The target is the invasion protein IalB from Jannaschia helgolandensis.

Target sequence: MSVNGFRLFSLLMICAASIYWPQQSLAAVYEGWAVSCRNDACFAESTVLASDRTWLMTVRARATHPGAEVQVIVPAGVHIASGLFVGVPGGTVKQAQFVRCEARACEAQLKLSEAELLGWKRGRAAQVRYRPRVAVRPVAFELSLSGITAAIQDLEEKQ

Starting minibinder sequence: QNVVKYTKDEVREFAREEAELWSENSSDGEYKIKSIKFKGKKATIILEAVDDPKPGFKFELKLK

Modelled complex:
């Protein structure tokens, strides 16, 4: 193979790397929610920071038609037995089910029926509560629901 | 498995703690306990906003 053939192969590798960068910029943003797709799976993501910029939670929602599945990710050390609770005004507060913990984060799952998802779409914010460690007072904060209707509509069009 | 279960006294303490936490952290203002009901192995807590009772929260907890 000539030196020219090797140089063409190297250029193709560079182009492949460039392709990966544009794929990461395909996220659509709807106020507090970003929709992105990876390997034909799409989700809507929102992250909550405290006022001092401490990471409190990241959620990723997937439309299941009907309803939605919500992945809830919080800092490691969370007191699992105390539970993680999410609710909107006028609805039933749900407990997310922890499925795994790793060195930096724990993951829980929350399933929303169609009626519950409608409550999120009509709400301004969801209320969230968990105990960061066993010997610490629970933290409570709001997850903004601004933009979630448009984000879920976008997910449903892509699925 | 490992569903957290509460005594009745723990449910009452949970309800007070949640009313305080939501009052401190909600843009809806102060919350109060509207009711706590026990039926079988289920406890139901209703919290409501002091100024607008309609947009309340319902908690369903398992009893020991």

All structures and binding effects described here are computed predictions, not measurements.

Problem: What happens on changing glutamate 17 to methionine and asparagine 25 to phenylalanine in the binder's first helix, with leucine 61 to valine in its third strand?

Solution: Predicted affinity is lower, so the starting design remains the current lead. Binder Glu17 formed a salt bridge with target Arg131 and lay against Pro138, binder Asn25 rested on target Ala140, and binder Leu61 had no steady partner. The variant cannot be placed reliably, but losing the salt bridge may contribute.

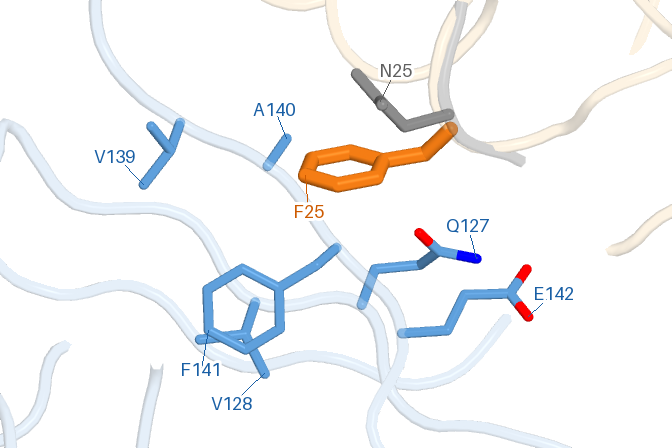
Asparagine 25 to phenylalanine, overlaid on the earlier pose near target Ala140, with the old side chain gray, the new one orange and target residues blue. Here and below, any dashes link polar atoms that lie close in one sampled model; the description keeps to bonds found in a majority of the models.

Problem: How does the binder respond to changing glutamate 17 to lysine and, in the third strand, phenylalanine 59 to arginine?

Solution: The pair is predicted to be damaging. No dependable binding geometry emerges. Lysine might repel target Arg131, which glutamate attracted, while arginine puts a charge where a hydrophobic ring covered target Val93.

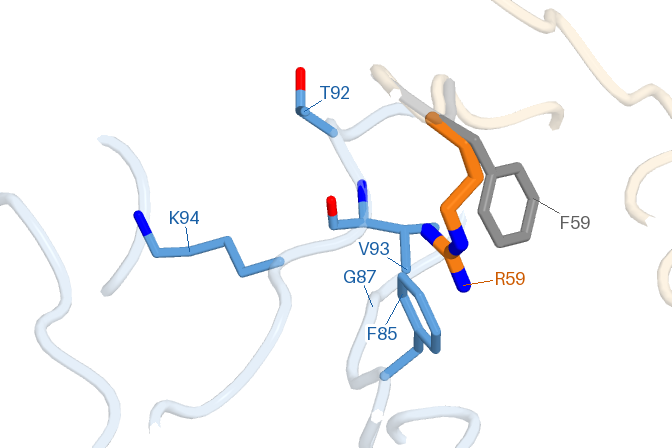
Phenylalanine 59 to arginine, overlaid on the earlier pose near target Phe85 and Val93.

Problem: What follows from changing proline 55 to aspartate in a binder loop?

Solution: The mutation is predicted to be tolerated, with little change, and is not kept. Proline only grazed target Pro89 and Gly90, so perhaps there was little to lose, though the variant's placement is uncertain.

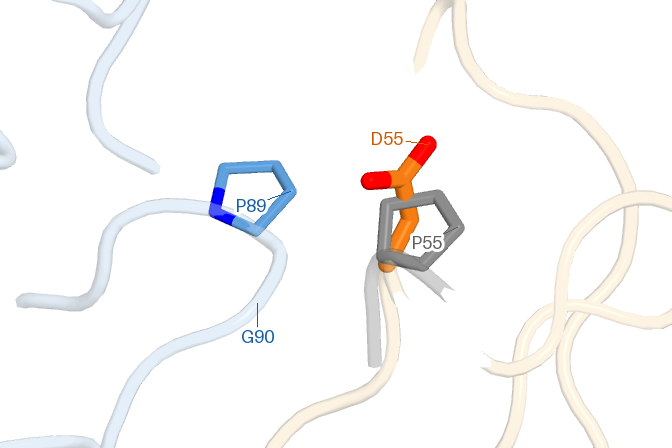
Proline 55 to aspartate, beside target Pro89 and Gly90.

Problem: What is the effect of phenylalanine 14 to valine and tryptophan 22 to threonine in the binder's helix, plus proline 55 to tryptophan?

Solution: This variant is a poorer predicted binder. Binder Phe14 lay against target Phe85, and binder Trp22 against target Gln127. Small branched side chains may leave those surfaces uncovered, but without a trustworthy model neither they nor the bulkier loop residue can be assessed.

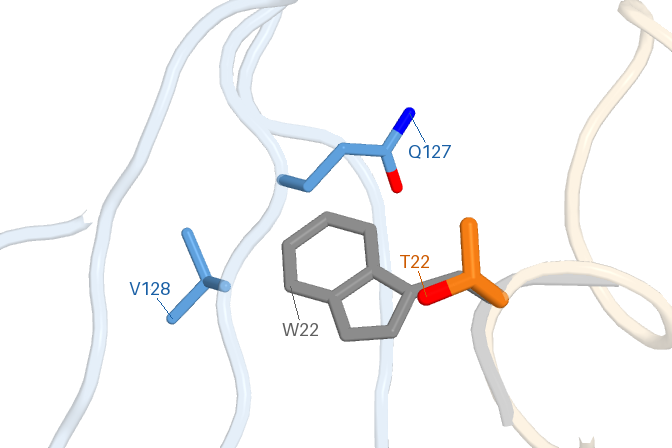
Tryptophan 22 to threonine, overlaid on the earlier pose near target Gln127 and Val128.

Problem: How does the binder fare with glutamate 18 to leucine and leucine 21 to tyrosine in the helix, and phenylalanine 57 to tyrosine in the third strand?

Solution: Its predicted affinity is lower, and the new contacts are unresolved. Leucine cannot keep the salt bridge from binder Glu18 to target Arg129. The tyrosines may also fit less well where binder Leu21 met target Arg129, Pro138 and Ala140, and where binder Phe57 nestled among target Gly87, Val88, Pro89, Val93 and Gln127.

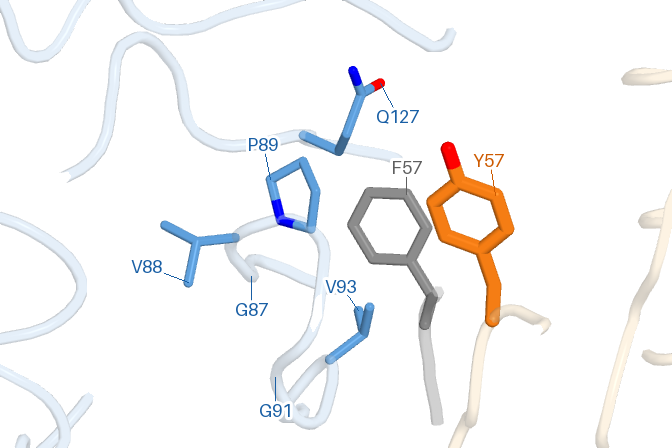
Phenylalanine 57 to tyrosine, among target Gly87, Val88, Pro89, Val93 and Gln127.

Problem: What does changing binder tryptophan 22 to tyrosine do?

Solution: It is predicted to be advantageous, and the variant becomes the current lead. Both rings lie against target Gln127. A smaller aromatic with a hydroxyl may suit this polar neighbor, but the contacts alone do not explain the gain.

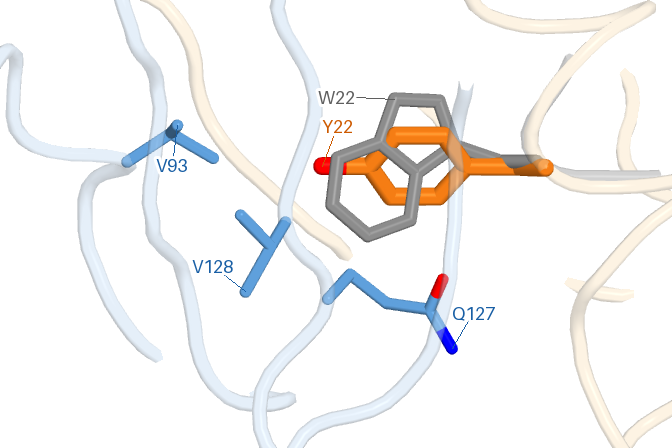
Tryptophan 22 to tyrosine, with target Val93, Gln127 and Val128.

Problem: What comes of valine 3 to glutamate and valine 4 to alanine in the binder's N-terminal loop?

Solution: Predicted affinity is higher, and both mutations are carried forward. Binder position 3, previously without a steady partner, now brushes target Gln97. Binder Ala4 keeps a light touch on target Ala81 and adds one on Gln95, while binder Lys58 stops leaning on target Thr92. These faint contacts offer no clear explanation.

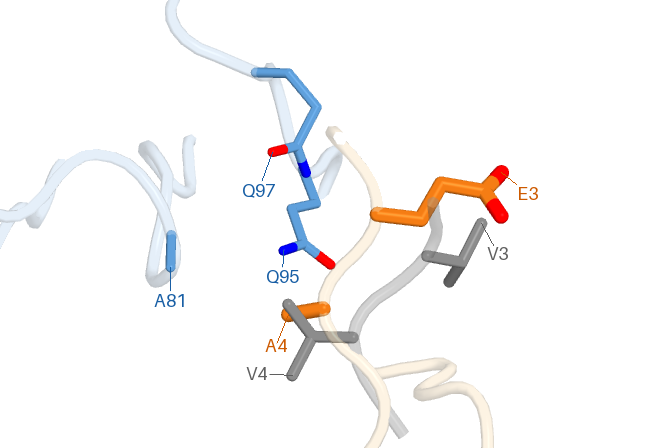
Valine 3 to glutamate and valine 4 to alanine, near target Ala81, Gln95 and Gln97.

Problem: What happens with binder glutamate 17 to serine, phenylalanine 59 to leucine and leucine 61 to isoleucine?

Solution: The result is a far poorer predicted binder, with no reliable placement. In the current lead, Glu17 pairs with target Arg129 and Arg131, which a short, neutral serine cannot do. Binder Phe59 and Leu61 both meet target Phe85, with Phe59 also covering target Val93, so hydrophobic packing may suffer too.

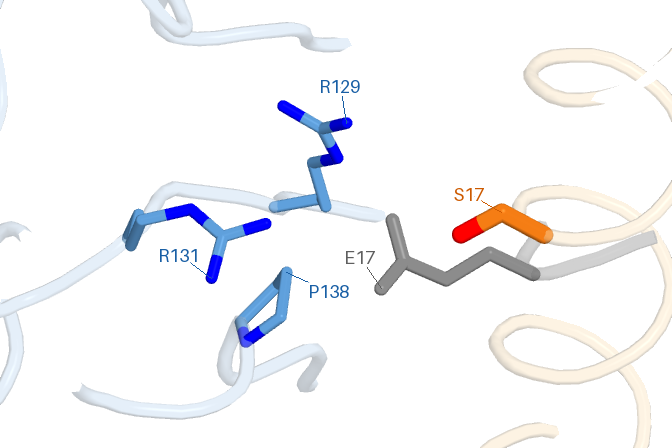
Glutamate 17 to serine, with target Arg129, Arg131 and Pro138.

Problem: How do tyrosine 6 to phenylalanine in the N-terminal loop, glutamate 18 to glutamine and phenylalanine 59 to leucine affect the binder?

Solution: Together they are predicted to be severely damaging, and the bound arrangement is uncertain. Binder Tyr6 only skimmed target Phe85 and Gln95. Losing the charge facing target Arg129, or the ring over target Phe85 and Val93, seems more costly, though this trial cannot separate the causes.

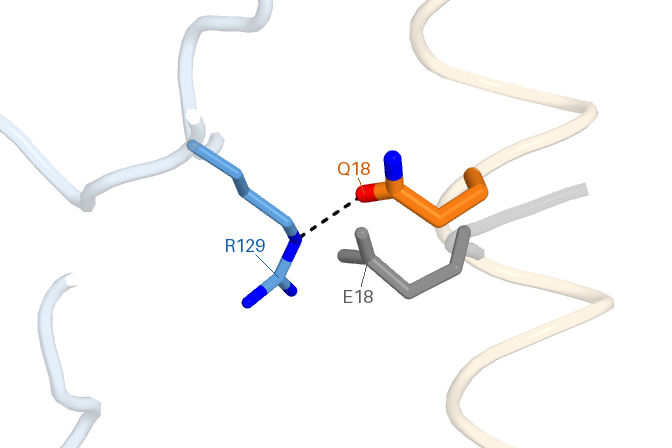
Glutamate 18 to glutamine, beside target Arg129.

Problem: What results from phenylalanine 14 to tyrosine, glutamate 18 to tyrosine and asparagine 25 to phenylalanine, all in the binder's helix?

Solution: Predicted affinity is much lower. The original residues lay against target Phe85, Arg129 and Ala140. Larger side chains could crowd this face, and the salt bridge from binder position 18 is forfeited, but there is no dependable model to confirm either cause.

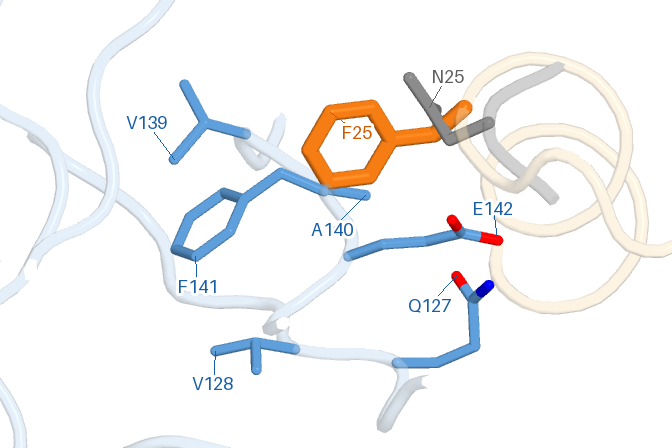
Asparagine 25 to phenylalanine, overlaid on the earlier pose near target Gln127, Ala140 and Glu142.

Problem: What follows from binder tyrosine 6 to phenylalanine, phenylalanine 14 to methionine and glutamate 18 to aspartate?

Solution: This is a better predicted binder and becomes the current lead. Binder Phe6 settles against target Phe85, which tyrosine only skimmed. Binder Met14 still meets target Phe85 and Arg129, and binder Asp18 retains the salt bridge to that arginine. Elsewhere, binder Ala4 gains a backbone hydrogen bond to target Gln95, and binder Leu21 and Tyr22 reach target Arg137 and Arg129, respectively. Unlike earlier replacements at position 18, aspartate preserves the charge, which may matter, although no single mutation can take the credit.

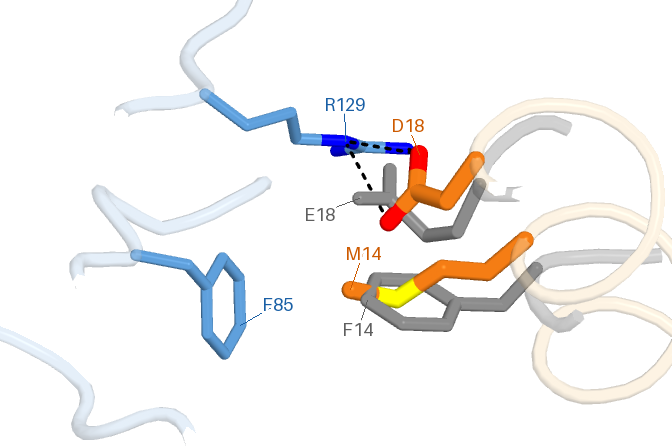
Phenylalanine 14 to methionine and glutamate 18 to aspartate, with target Phe85 and Arg129.

Problem: What is the effect of changing binder phenylalanine 59 to methionine?

Solution: The mutation is predicted to be highly damaging. Methionine still touches target Val93, while binder Asn25 loses a backbone hydrogen bond to target Gln127. Hydrophobicity alone seems insufficient at position 59: a flat, rigid ring may support the interface as a flexible chain cannot, consistent with the leucine trials.

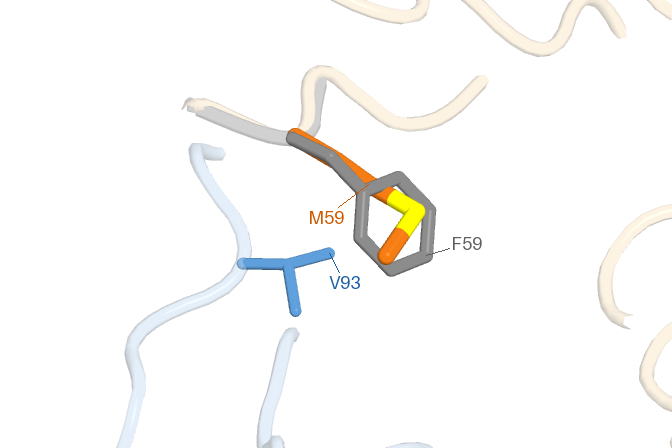
Phenylalanine 59 to methionine, beside target Val93.

Problem: How does the binder respond to asparagine 2 to aspartate near its N-terminus, with phenylalanine 59 to tryptophan and glutamate 60 to lysine in the third strand?

Solution: It is a poorer predicted binder. Position 2 loses its light contact with target Ile80 and Gln97. Binder Trp59 reaches target Phe85 as well as Val93, and binder Lys60 stays against target Thr92. However, backbone hydrogen bonds disappear between binder Lys58 and target Gly91, and between binder Asn25 and target Gln127. The larger ring may be nudging the strand out of place.

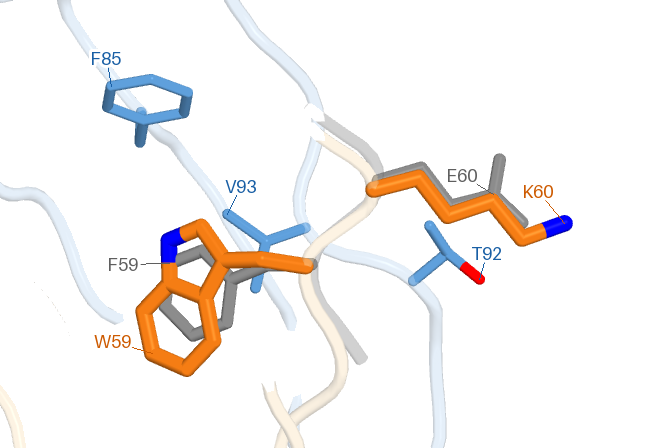
Phenylalanine 59 to tryptophan and glutamate 60 to lysine, with target Phe85, Thr92 and Val93.

Problem: What comes of aspartate 28 to asparagine and proline 55 to methionine in the binder's loops, with tyrosine 31 to histidine in its first strand?

Solution: Predicted affinity is higher, and this variant becomes the current lead. Binder position 28 trades a salt bridge with target Arg124 for a glancing contact with target Pro89, which binder position 31 no longer brushes. Binder Met55 rests on that proline, whereas Pro55 also covered target Gly90. These changes, mostly losses, do not account for the gain.

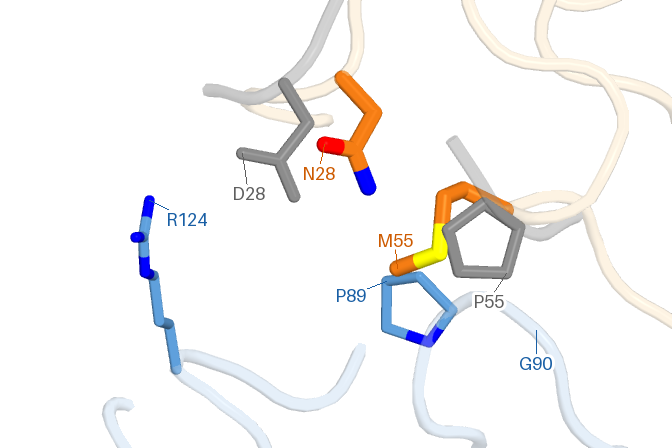
Proline 55 to methionine and aspartate 28 to asparagine, with target Pro89, Gly90 and Arg124.

Problem: What happens with glutamate 24 to glutamine in the binder's helix, serine 27 to asparagine in the following loop and lysine 58 to isoleucine in the third strand?

Solution: The combination is predicted to be damaging. Binder position 24 loses its salt bridge with target Arg137, and position 27 loses its side-chain hydrogen bond to target Glu142 while keeping the backbone one. Binder Ile58 preserves the backbone pairing with target Gly91 and Val93. New contacts from binder Leu21 and Asn25 to target Ala140 apparently do not offset the polar losses.

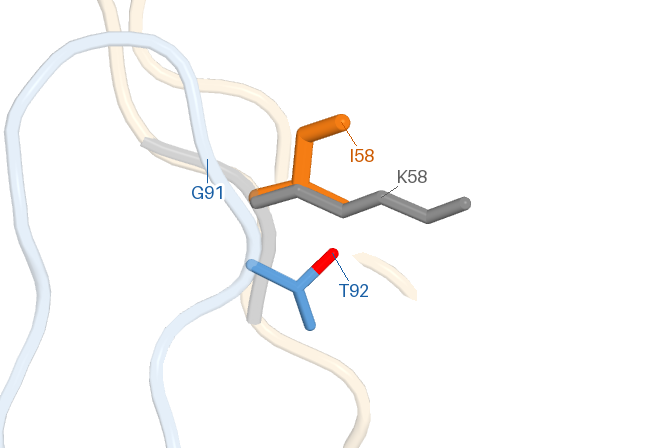
Lysine 58 to isoleucine, beside target Gly91 and Thr92.

Problem: How does the binder fare with glutamate 20 to glutamine and tyrosine 22 to serine in the helix, plus phenylalanine 57 to tyrosine?

Solution: Its predicted affinity is far lower. The salt bridge from binder Glu20 to target Arg137 fades to a slight touch, and binder Leu21 exchanges that arginine for target Ala140. Binder Ser22 scarcely reaches target Gln127, where tyrosine covered Gln127, Arg129 and Ala140. Binder Tyr57 keeps the same neighbors as phenylalanine, so the helix mutations are the likelier causes.

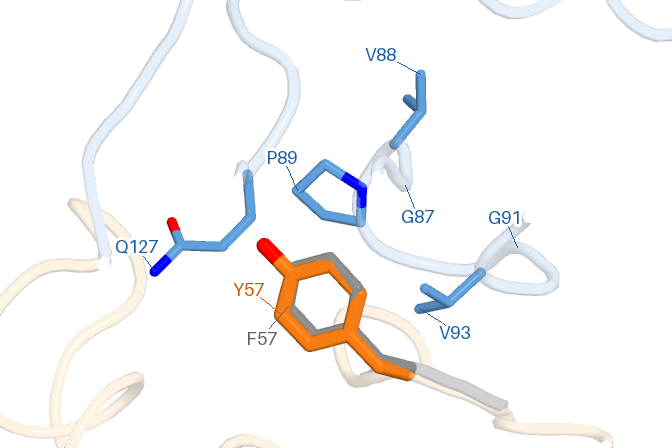
Phenylalanine 57 to tyrosine, with target Gly87, Val88, Pro89, Val93 and Gln127.

Problem: What does changing binder tyrosine 22 to leucine do?

Solution: It gives a much poorer predicted binder and is not kept. Leucine holds on to target Gln127 but loses Arg129 and Ala140. A broad aromatic ring probably spans this surface better, which also fits the threonine and serine trials.

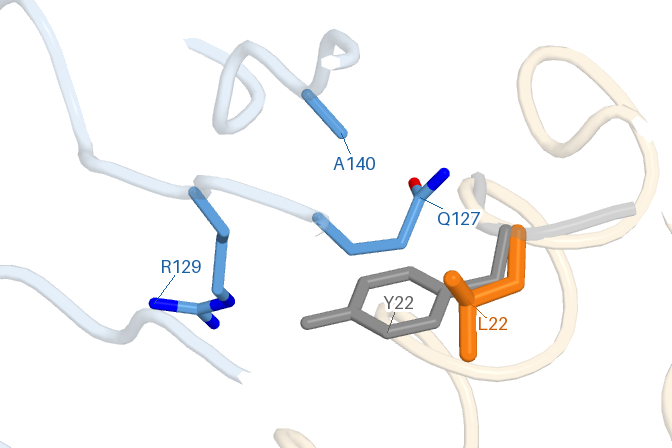
Tyrosine 22 to leucine, with target Gln127, Arg129 and Ala140.

The best design overall is a far better predicted binder than the start, with a confidently modelled interface. It carries Glu3, Ala4, Phe6, Met14, Asp18, Tyr22, Asn28, His31 and Met55.

Final sequence: QNEAKFTKDEVREMAREDAELYSENSSNGEHKIKSIKFKGKKATIILEAVDDPKMGFKFELKLK

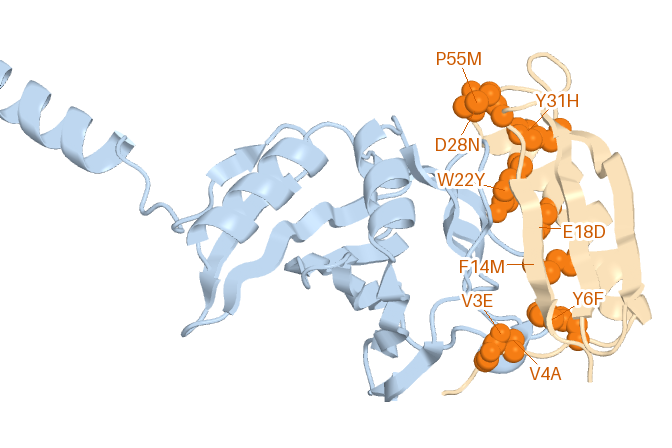
The whole final complex, with the target pale blue, the binder pale orange and side chains that differ from the start as orange spheres.

The predictions favor a binder with an acidic helix facing the target's arginines: Glu17 and Asp18 toward target Arg129, Glu17 also toward target Arg131, and Glu20 and Glu24 toward target Arg137. Alongside these charges, they favor an aromatic ring at binder position 22, with tyrosine the best tried, and Leu21 against target Arg137 and Pro138. A small hydrogen-bonding residue, binder Ser27, appears to suit target Glu142.

In the binder's third strand, the favored arrangement has Phe57 among target Gly87 to Pro89, Val93 and Gln127, and Phe59 over target Val93. The backbone at binder positions 56 and 58 pairs with target Gly90, Gly91 and Val93. Hydrophobic side chains at binder positions 6, 14 and 61 gather around target Phe85.

The clearest things to avoid, each tested alone, are leucine at binder position 22 and methionine at 59. The predictions also disfavor removing the helix's interface acids or putting phenylalanine at position 25 or tryptophan at 59, though that evidence comes only from combined mutations.